Q: What are the two sequences?

A: The target is a polyketide synthase dehydratase domain-containing protein from Actinoalloteichus: WLQPTGLSGNPGRLGLEASEHPLLGAVLGLAGSGDLALTGRVSLDSWPWLADHQVLGSVLVPGAALADLALYAGQQSGCPVLEELTLEAPLVLRENEKPTVQIVVEAGEDSGRSTINIHSRRTGDDDWVRHATGVLA

The starting binder is a 70-residue minibinder: RRYREFADRAAEAIAEGRMRVKIRARDFASDAYLLEFFEEVLRSLLRQGLYEDAEAKTRAFLEYLRRRRQ

Folding the sequences together gives this model.
């Protein structure tokens, strides 16, 4: 059974918590592991101010936005300090695209430290692209 | 305007000790992304008068670039 990905409305109907971050829609805690997943769709239709950030003619999600997402995820997971962030592939936004952004915070066995990964996947793609990794404390 | 808010919040996090910045790039193509990040945050720190943080961030970034050229 696949849940429809185009559900509009309240994430609470799906057992998810709403996110207060402008780029995210929902927050989900994973059973057993204590890991946290944060997800949302990013588009130039919903966030036209991102169109002002262009590098070589391409609209990119700013590196500072990735850092801000990591700090937010850290707050949600009890690790409010961002100790490391590695920027990888840029997240390019094109008109009429609504890539899904997924942030996963994996709670470590060591108290107070977590790893974070930021991925996106375009509609119709099978593979996720990693845009950043980091360490939260 | 609104995307600058991300750099402003990052600069605030640096000043408050919530971001201890070992920000790196994985390969050469990511260096442009890293430079853009550094420039936006540095401008925000300077605009907010956080000159000691701006100096520390600049020194760390120059050291990163020097090591990367080896």
């Amino acid at each position: 059974w696949l849940q429809p990905t185009g559900l509009s409305g309240n994430p609470g109907r799906l057992g998810l918590e709403a996110s207060e971050h402008p780029l995210l829609g929902a927050v989900l805690g994973l059973a057993g592991s204590g890991d946290l997943a944060l997800t949302g769709r990013v588009s130039l239709d919903s966030w036209p101010w991102l169109a002002d950030h262009q590098v070589l003619g391409s609209v990119l999600v700013p590196g500072a936005a990735l850092a801000d997402l990591a700090l937010y995820a850290g707050q949600q997971s009890g690790c409010p300090v961002l100790e490391e962030l590695t920027l990888e592939a840029p997240l390019v936004l094109r008109e009429n695209e609504k890539p899904t952004v997924q942030i996963v915070v994996e709670a470590g066995e060591d108290s107070g430290r977590s790893t974070i990964n930021i991925h996106s996947r375009r509609t119709g793609d099978d593979d996720w692209v990693r845009h950043a990794t980091g360490v939260l404390a | 305007r609104r995307y600058r808010e991300f750099a402003d919040r990052a600069a605030e996090a640096i000043a408050e000790g919530r971001m201890r910045v070992k920000i790196r790039a994985r390969d050469f193509a990511s260096d442009a992304y890293l430079l853009e990040f550094f420039e936006e945050v540095l401008r925000s720190l300077l605009r907010q008068g956080l000159y000691e943080d701006a100096e520390a961030k600049t020194r760390a970034f120059l050291e990163y670039l020097r090591r990367r050229r080896q």

Q: Where do they meet?

A: The binder's first two helices lie against a largely helical target surface that includes Trp49, His53, Ala64 and Asp68. Between them, a binder strand and its flanking loops run along the target strand from Val81 to Leu87. All structures here are modeled, so read every effect on binding as a prediction, not a measurement.

Q: The first trial mutates the binder with A7V and R18E. What happens?

A: It ranks lower than the parent sequence, the best design so far. Binder Ala7 only grazes target Ala64, and loop residue Arg18 makes a backbone hydrogen bond to target Leu82. The variant cannot be placed reliably, so the cost could lie in either the added bulk or the charge reversal.

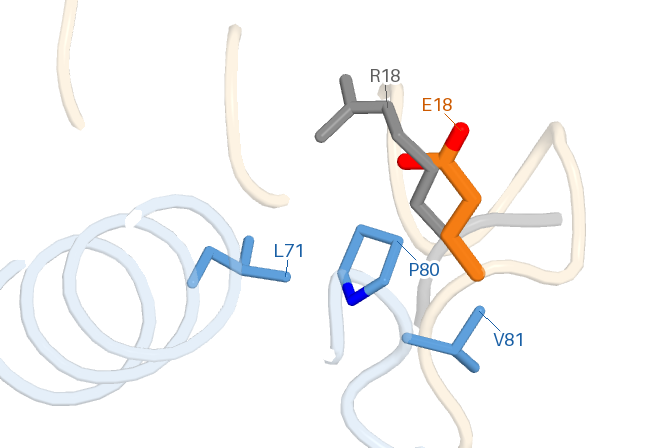
R18E near target Leu71, Pro80 and Val81, with the old side chain gray, the new one orange and the target blue. In every panel, a dashed line is a polar contact in that particular model; the text goes by what most predictions agree on, which may be fewer bonds.

Q: What about E36Q and E40Q, in the second helix?

A: The pair is predicted to be harmful. Both binder glutamates hydrogen-bond to target His53. Glutamine keeps their shape without the charge, and the binding mode becomes uncertain, suggesting that the histidine favors an acidic partner.

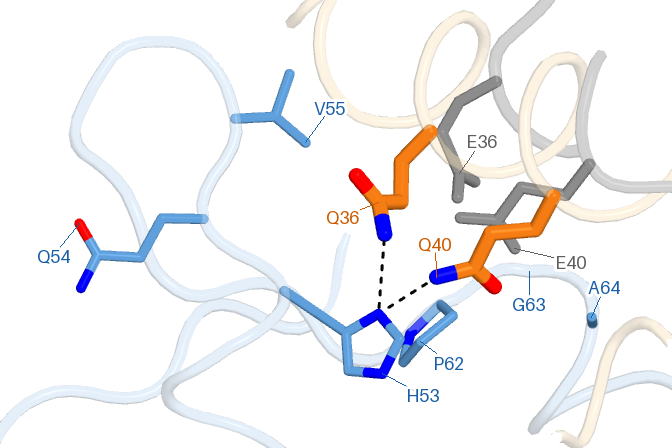
E36Q and E40Q around target His53, Val55 and Pro62.

Q: And A7L, R9E and I23F?

A: This variant ranks far lower, with no dependable placement. In the first helix, binder Arg9 forms a salt bridge with target Asp68, which glutamate would probably repel. Binder Ile23 rests against target Leu85 and Leu87, and larger side chains there and at position 7 may add crowding.

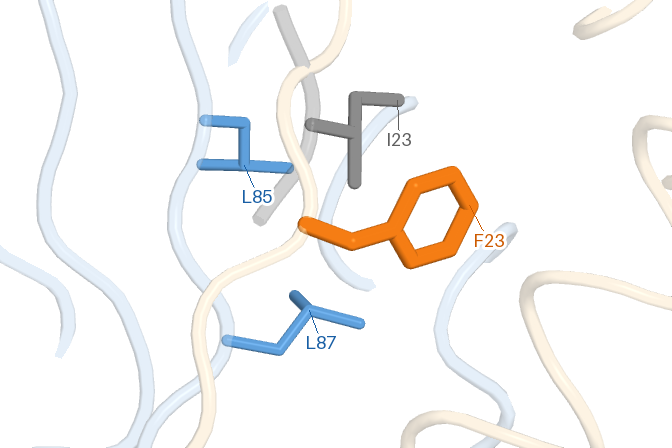
I23F beside target Leu85 and Leu87.

Q: How do R9A, A25G and R26K fare?

A: They rank lower, and their position on the target is unresolved. Alanine cannot form the salt bridge to target Asp68, and glycine may loosen the binder strand near target Leu87. Binder Arg26 bonds to the Leu87 backbone and touches target Glu88; lysine at least preserves its charge.

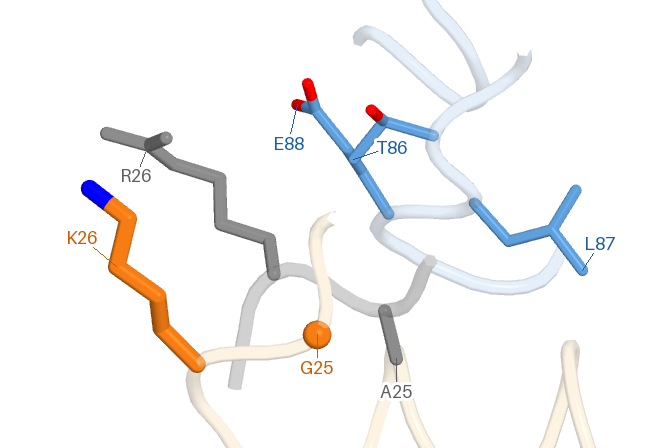
R26K and A25G laid onto the parent's pose, near target Thr86, Leu87 and Glu88.

Q: What follows from R18W with R24P?

A: The prediction is very harmful, with no trustworthy complex. Binder Arg24 forms a salt bridge with target Glu84 and backbone hydrogen bonds with target Leu85 and Leu87. Proline lacks an amide hydrogen and probably disrupts that strand pairing, though the bulky tryptophan may contribute.

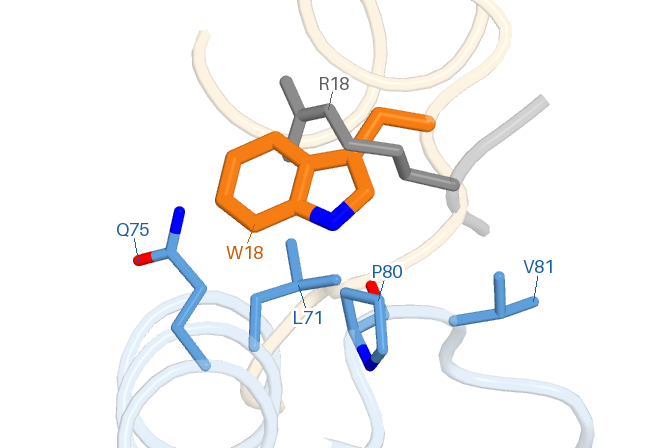
R18W laid onto the parent's pose, near target Leu71, Gln75, Pro80 and Val81.

Q: What do A7I and I23V do?

A: They rank lower, leaving the docking uncertain. Valine shortens the binder's reach toward target Leu85 and Leu87. Every enlargement of binder Ala7 has now accompanied a loss, hinting at limited room near target Ala64, although none is tested alone.

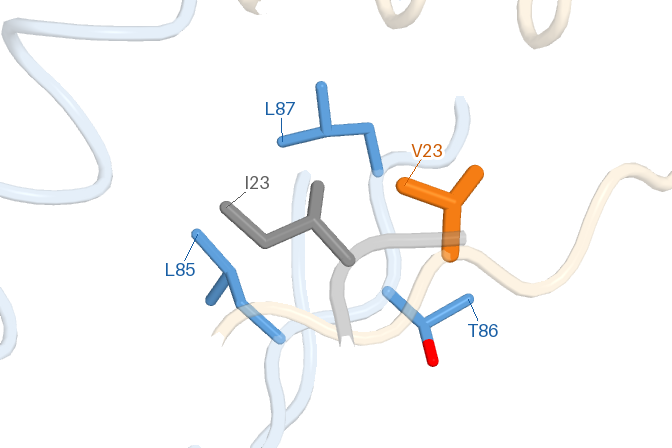
I23V laid onto the parent's pose, beside target Leu85, Thr86 and Leu87.

Q: How about K22Y and F37I?

A: These are predicted to be harmful, and no clear arrangement emerges. Binder Lys22 lies against target Glu84, while Phe37, in the second helix, covers target Gly63, Ala64 and Ala67. Tyrosine removes a complementary charge, and isoleucine may cover those small residues less well than a flat ring.

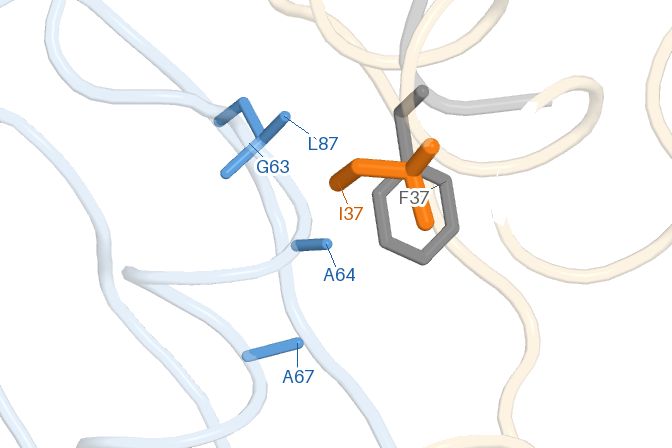
F37I facing target Gly63, Ala64, Ala67 and Leu87.

Q: And R9I with Y33Q?

A: The result ranks lower and cannot be positioned with confidence. Binder Tyr33 nestles among target Leu60, Pro62, Leu66, Leu87 and Pro90 and hydrogen-bonds to the target's Val61 backbone. Glutamine probably fills this nonpolar pocket poorly, and isoleucine gives up the salt bridge to target Asp68.

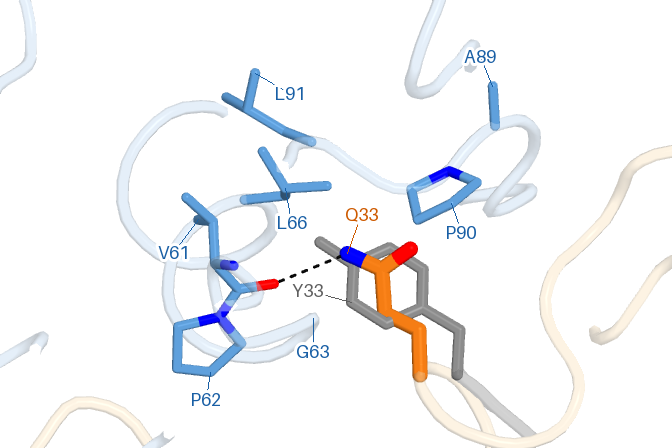
Y33Q among target Val61, Pro62, Leu66 and Pro90.

Q: What comes of Y3W and I23L?

A: The design ranks higher and becomes the parent sequence. In the first helix, binder Trp3 meets the same target residues as tyrosine, Trp49, Asp52, His53 and Pro62, perhaps covering them more fully. Binder Leu23 only brushes target Leu85, while its neighbors Val21 and Arg24 gain contacts with target Glu84 and Thr86, respectively. Neither mutation can take sole credit.

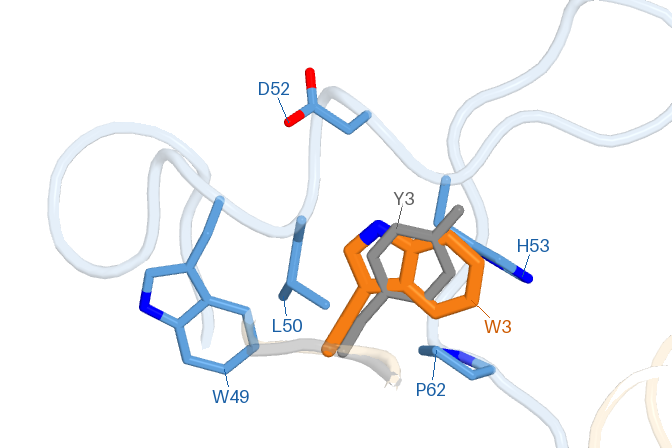
Y3W against target Trp49, Asp52, His53 and Pro62.

Q: What is the effect of R20G, R24T and R26K?

A: They are predicted to be harmless, ranking about level, and are not kept. Binder positions 20 and 24 lose salt bridges to target Glu83 and Glu84, though Thr24 gains a hydrogen bond to target Thr86. Binder Lys26 retains arginine's salt bridge to target Glu88. All three keep their backbone hydrogen bonds, suggesting that pairing matters more here than those lost charges.

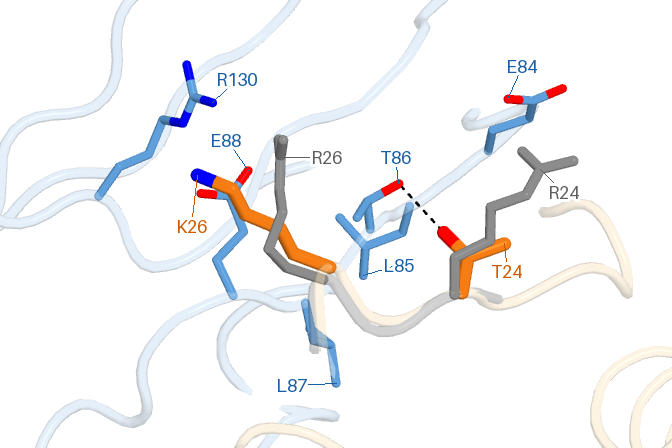
R26K and R24T along target Glu84 to Glu88, with Arg130 nearby.

Q: What about R9P and V21L?

A: This combination ranks lower. Binder Pro9 touches target Asp68 without a salt bridge and may distort the first helix. Binder Val21 contacts target Leu82, Glu84 and Leu85, whereas leucine makes no lasting contact.

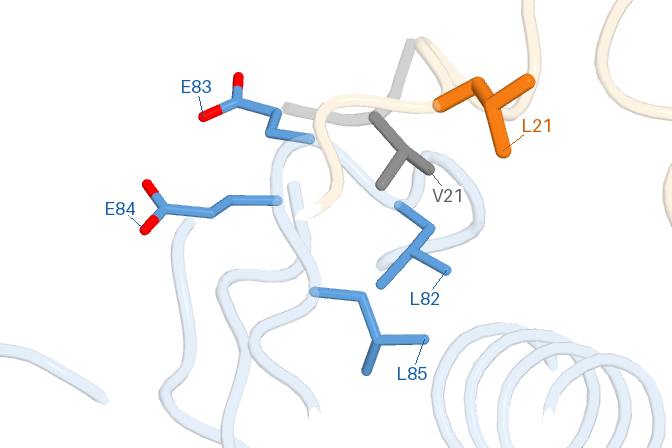
V21L beside target Leu82 to Leu85.

Q: And A25L with A32S?

A: The prediction is harmful. Binder Leu25, like alanine, merely skims target Thr86 and Leu87, and Ser32 loses a faint contact with target Val55 and Leu56. These small differences do not clearly explain the drop.

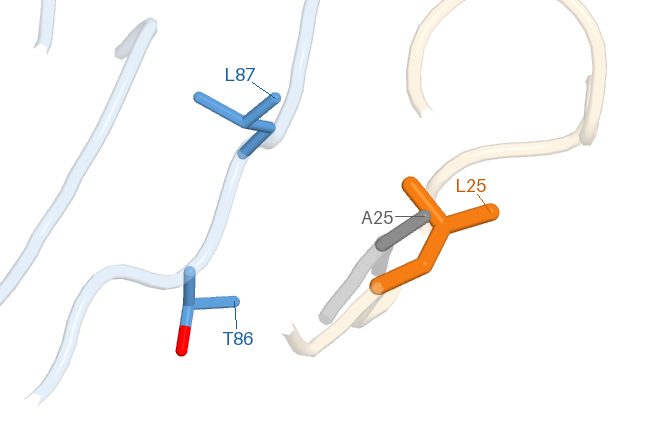
A25L near target Thr86 and Leu87.

Q: How do R2Y and R24Y compare?

A: They rank below the parent sequence. Binder Tyr2 has less contact with target Trp49 than arginine does. Binder Tyr24 still touches target Thr86 but loses the Glu84 salt bridge and the backbone bonds to Leu85 and Leu87. Since the threonine variant tolerates losing that salt bridge, the broken pairing seems the likelier problem at this position.

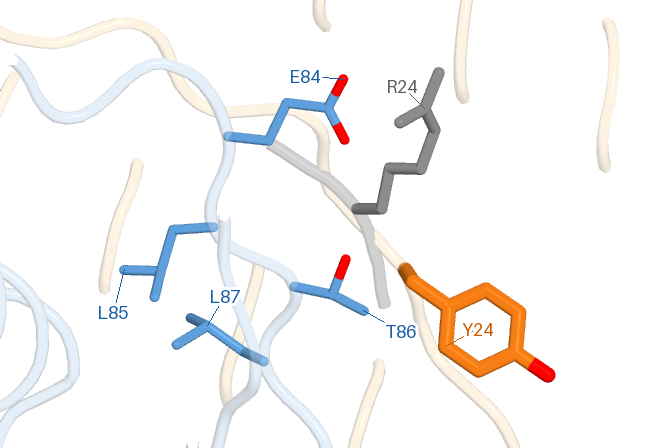
R24Y alongside target Glu84 to Leu87.

Q: What happens with E5R and E40D?

A: They are predicted to be helpful, and both are carried forward. Binder position 5 stays clear of the target with either residue. Binder Glu40 has no stable contact in this parent, while the shorter aspartate hydrogen-bonds to target His53. That may help, though an indirect effect of Arg5 remains possible.

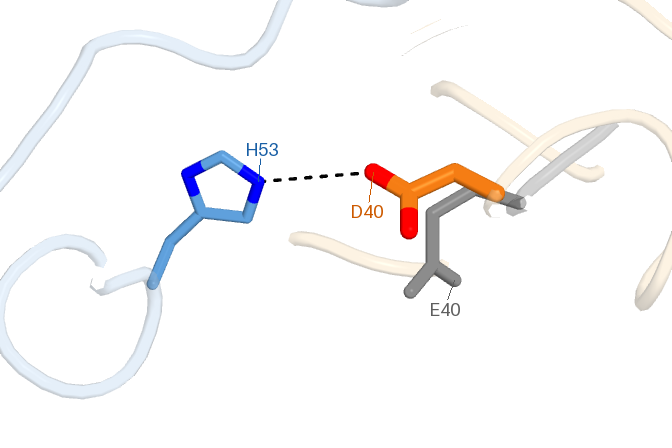
E40D next to target His53.

Q: And V21Y, R26K and S30L?

A: This variant ranks far higher and is the new parent sequence. In the binder loop, Leu30 trades serine's hydrogen bond to the target Glu88 backbone for contact across Leu87, Glu88 and Ala89. Binder Lys26 loses the Glu88 salt bridge but bonds to the Leu87 backbone and no longer shows a like-charge approach to target Arg130. Binder Tyr21 gives up valine's contacts with target Leu82 and Leu85, so that loss need not be costly. Added nonpolar contact at position 30 is a plausible benefit, but no mutation is isolated.

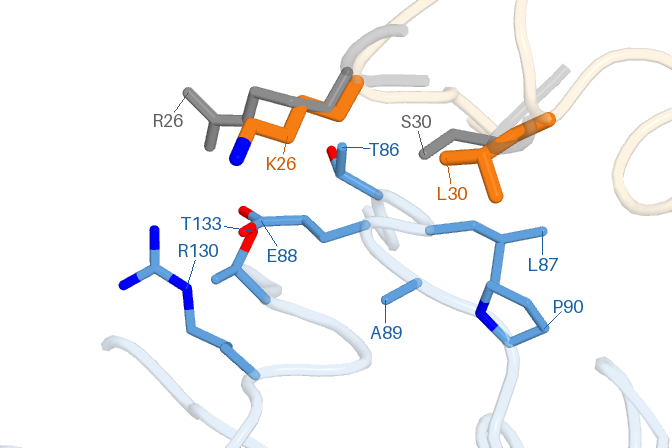
R26K and S30L near target Leu87, Glu88, Ala89 and Arg130.

Q: What do Y33A and F37E do?

A: They are predicted to be very harmful, and the complex is no longer well defined. Alanine removes the binder ring that meets target Leu60, Leu87 and Pro90, along with its hydrogen bond to Val61. Glutamate would bring a charge against target Ala64, Leu85 and Leu87, probably a poor match.

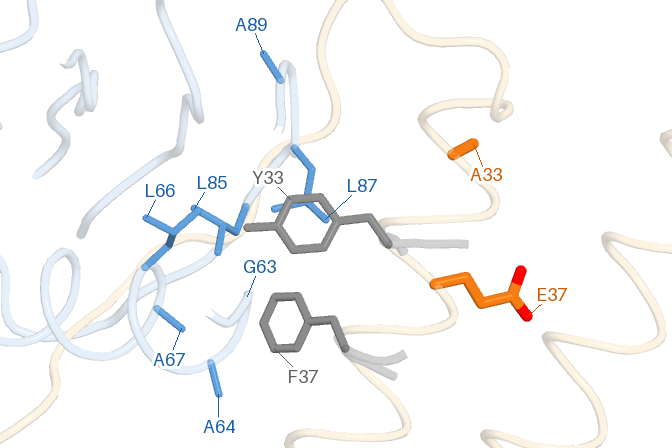
Y33A and F37E laid onto the parent's pose, near target Gly63, Ala64, Leu85 and Leu87.

Q: How about F6W, L34M and F37M?

A: Together they rank far lower. Binder Trp6 keeps phenylalanine's contacts and also reaches target Leu23, Leu50 and Pro62, while Met34 makes fuller contact with target Leu87. Binder Met37, however, retains only target Gly63, losing Ala64, Leu85 and Leu87. That loss, or crowding by tryptophan, may outweigh the gains.

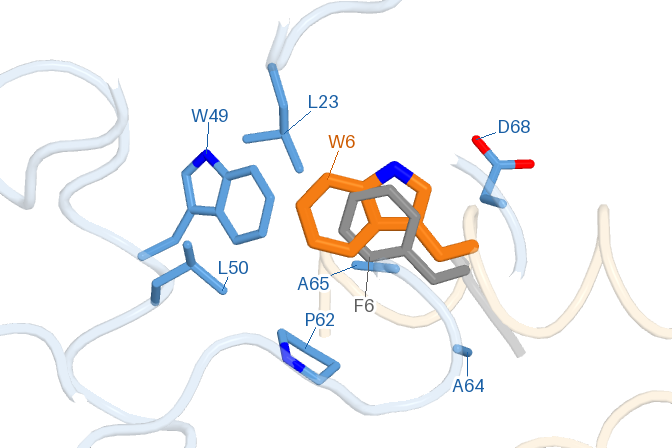
F6W among target Leu23, Trp49, Leu50, Ala64 and Asp68.

Q: Which design is best overall?

A: The one carrying Y3W, E5R, V21Y, I23L, R26K, S30L and E40D ranks far higher than the start. Its interface is confidently predicted, although binder Asp40 no longer shows a steady bond to target His53.

Its sequence is: RRWRRFADRAAEAIAEGRMRYKLRAKDFALDAYLLEFFEDVLRSLLRQGLYEDAEAKTRAFLEYLRRRRQ

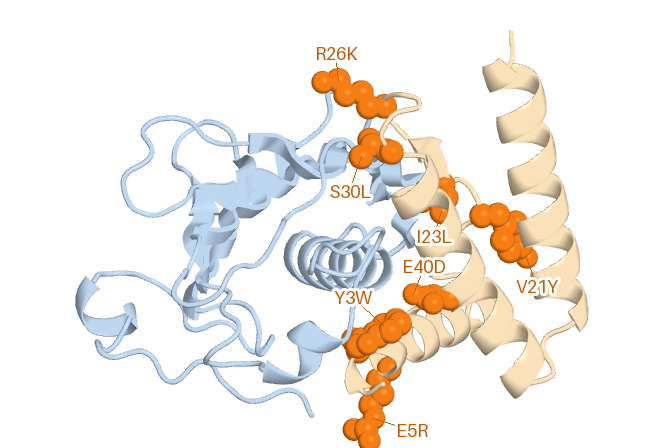
The final complex, with the target pale blue, the binder pale orange and changed side chains as orange spheres.

Q: What does this target want from a binder?

A: With the caution that mutations always come in groups, the predictions favor aromatic side chains at binder positions 3 and 6, against target Trp49, and at 33 and 37, over the surface around target Gly63 and Leu87. They favor a binder backbone paired along target Leu82 to Leu87, with leucine at position 30 beside target Ala89. For charges, they favor binder Arg9 opposite target Asp68 and acidic residues at 36 and 40 near target His53.

They argue against enlarging binder Ala7, replacing the rings at 33 and 37, or removing the charge at 9. Binder position 24 appears to accept arginine or threonine, but proline and tyrosine, which seem to break the strand pairing, are best avoided.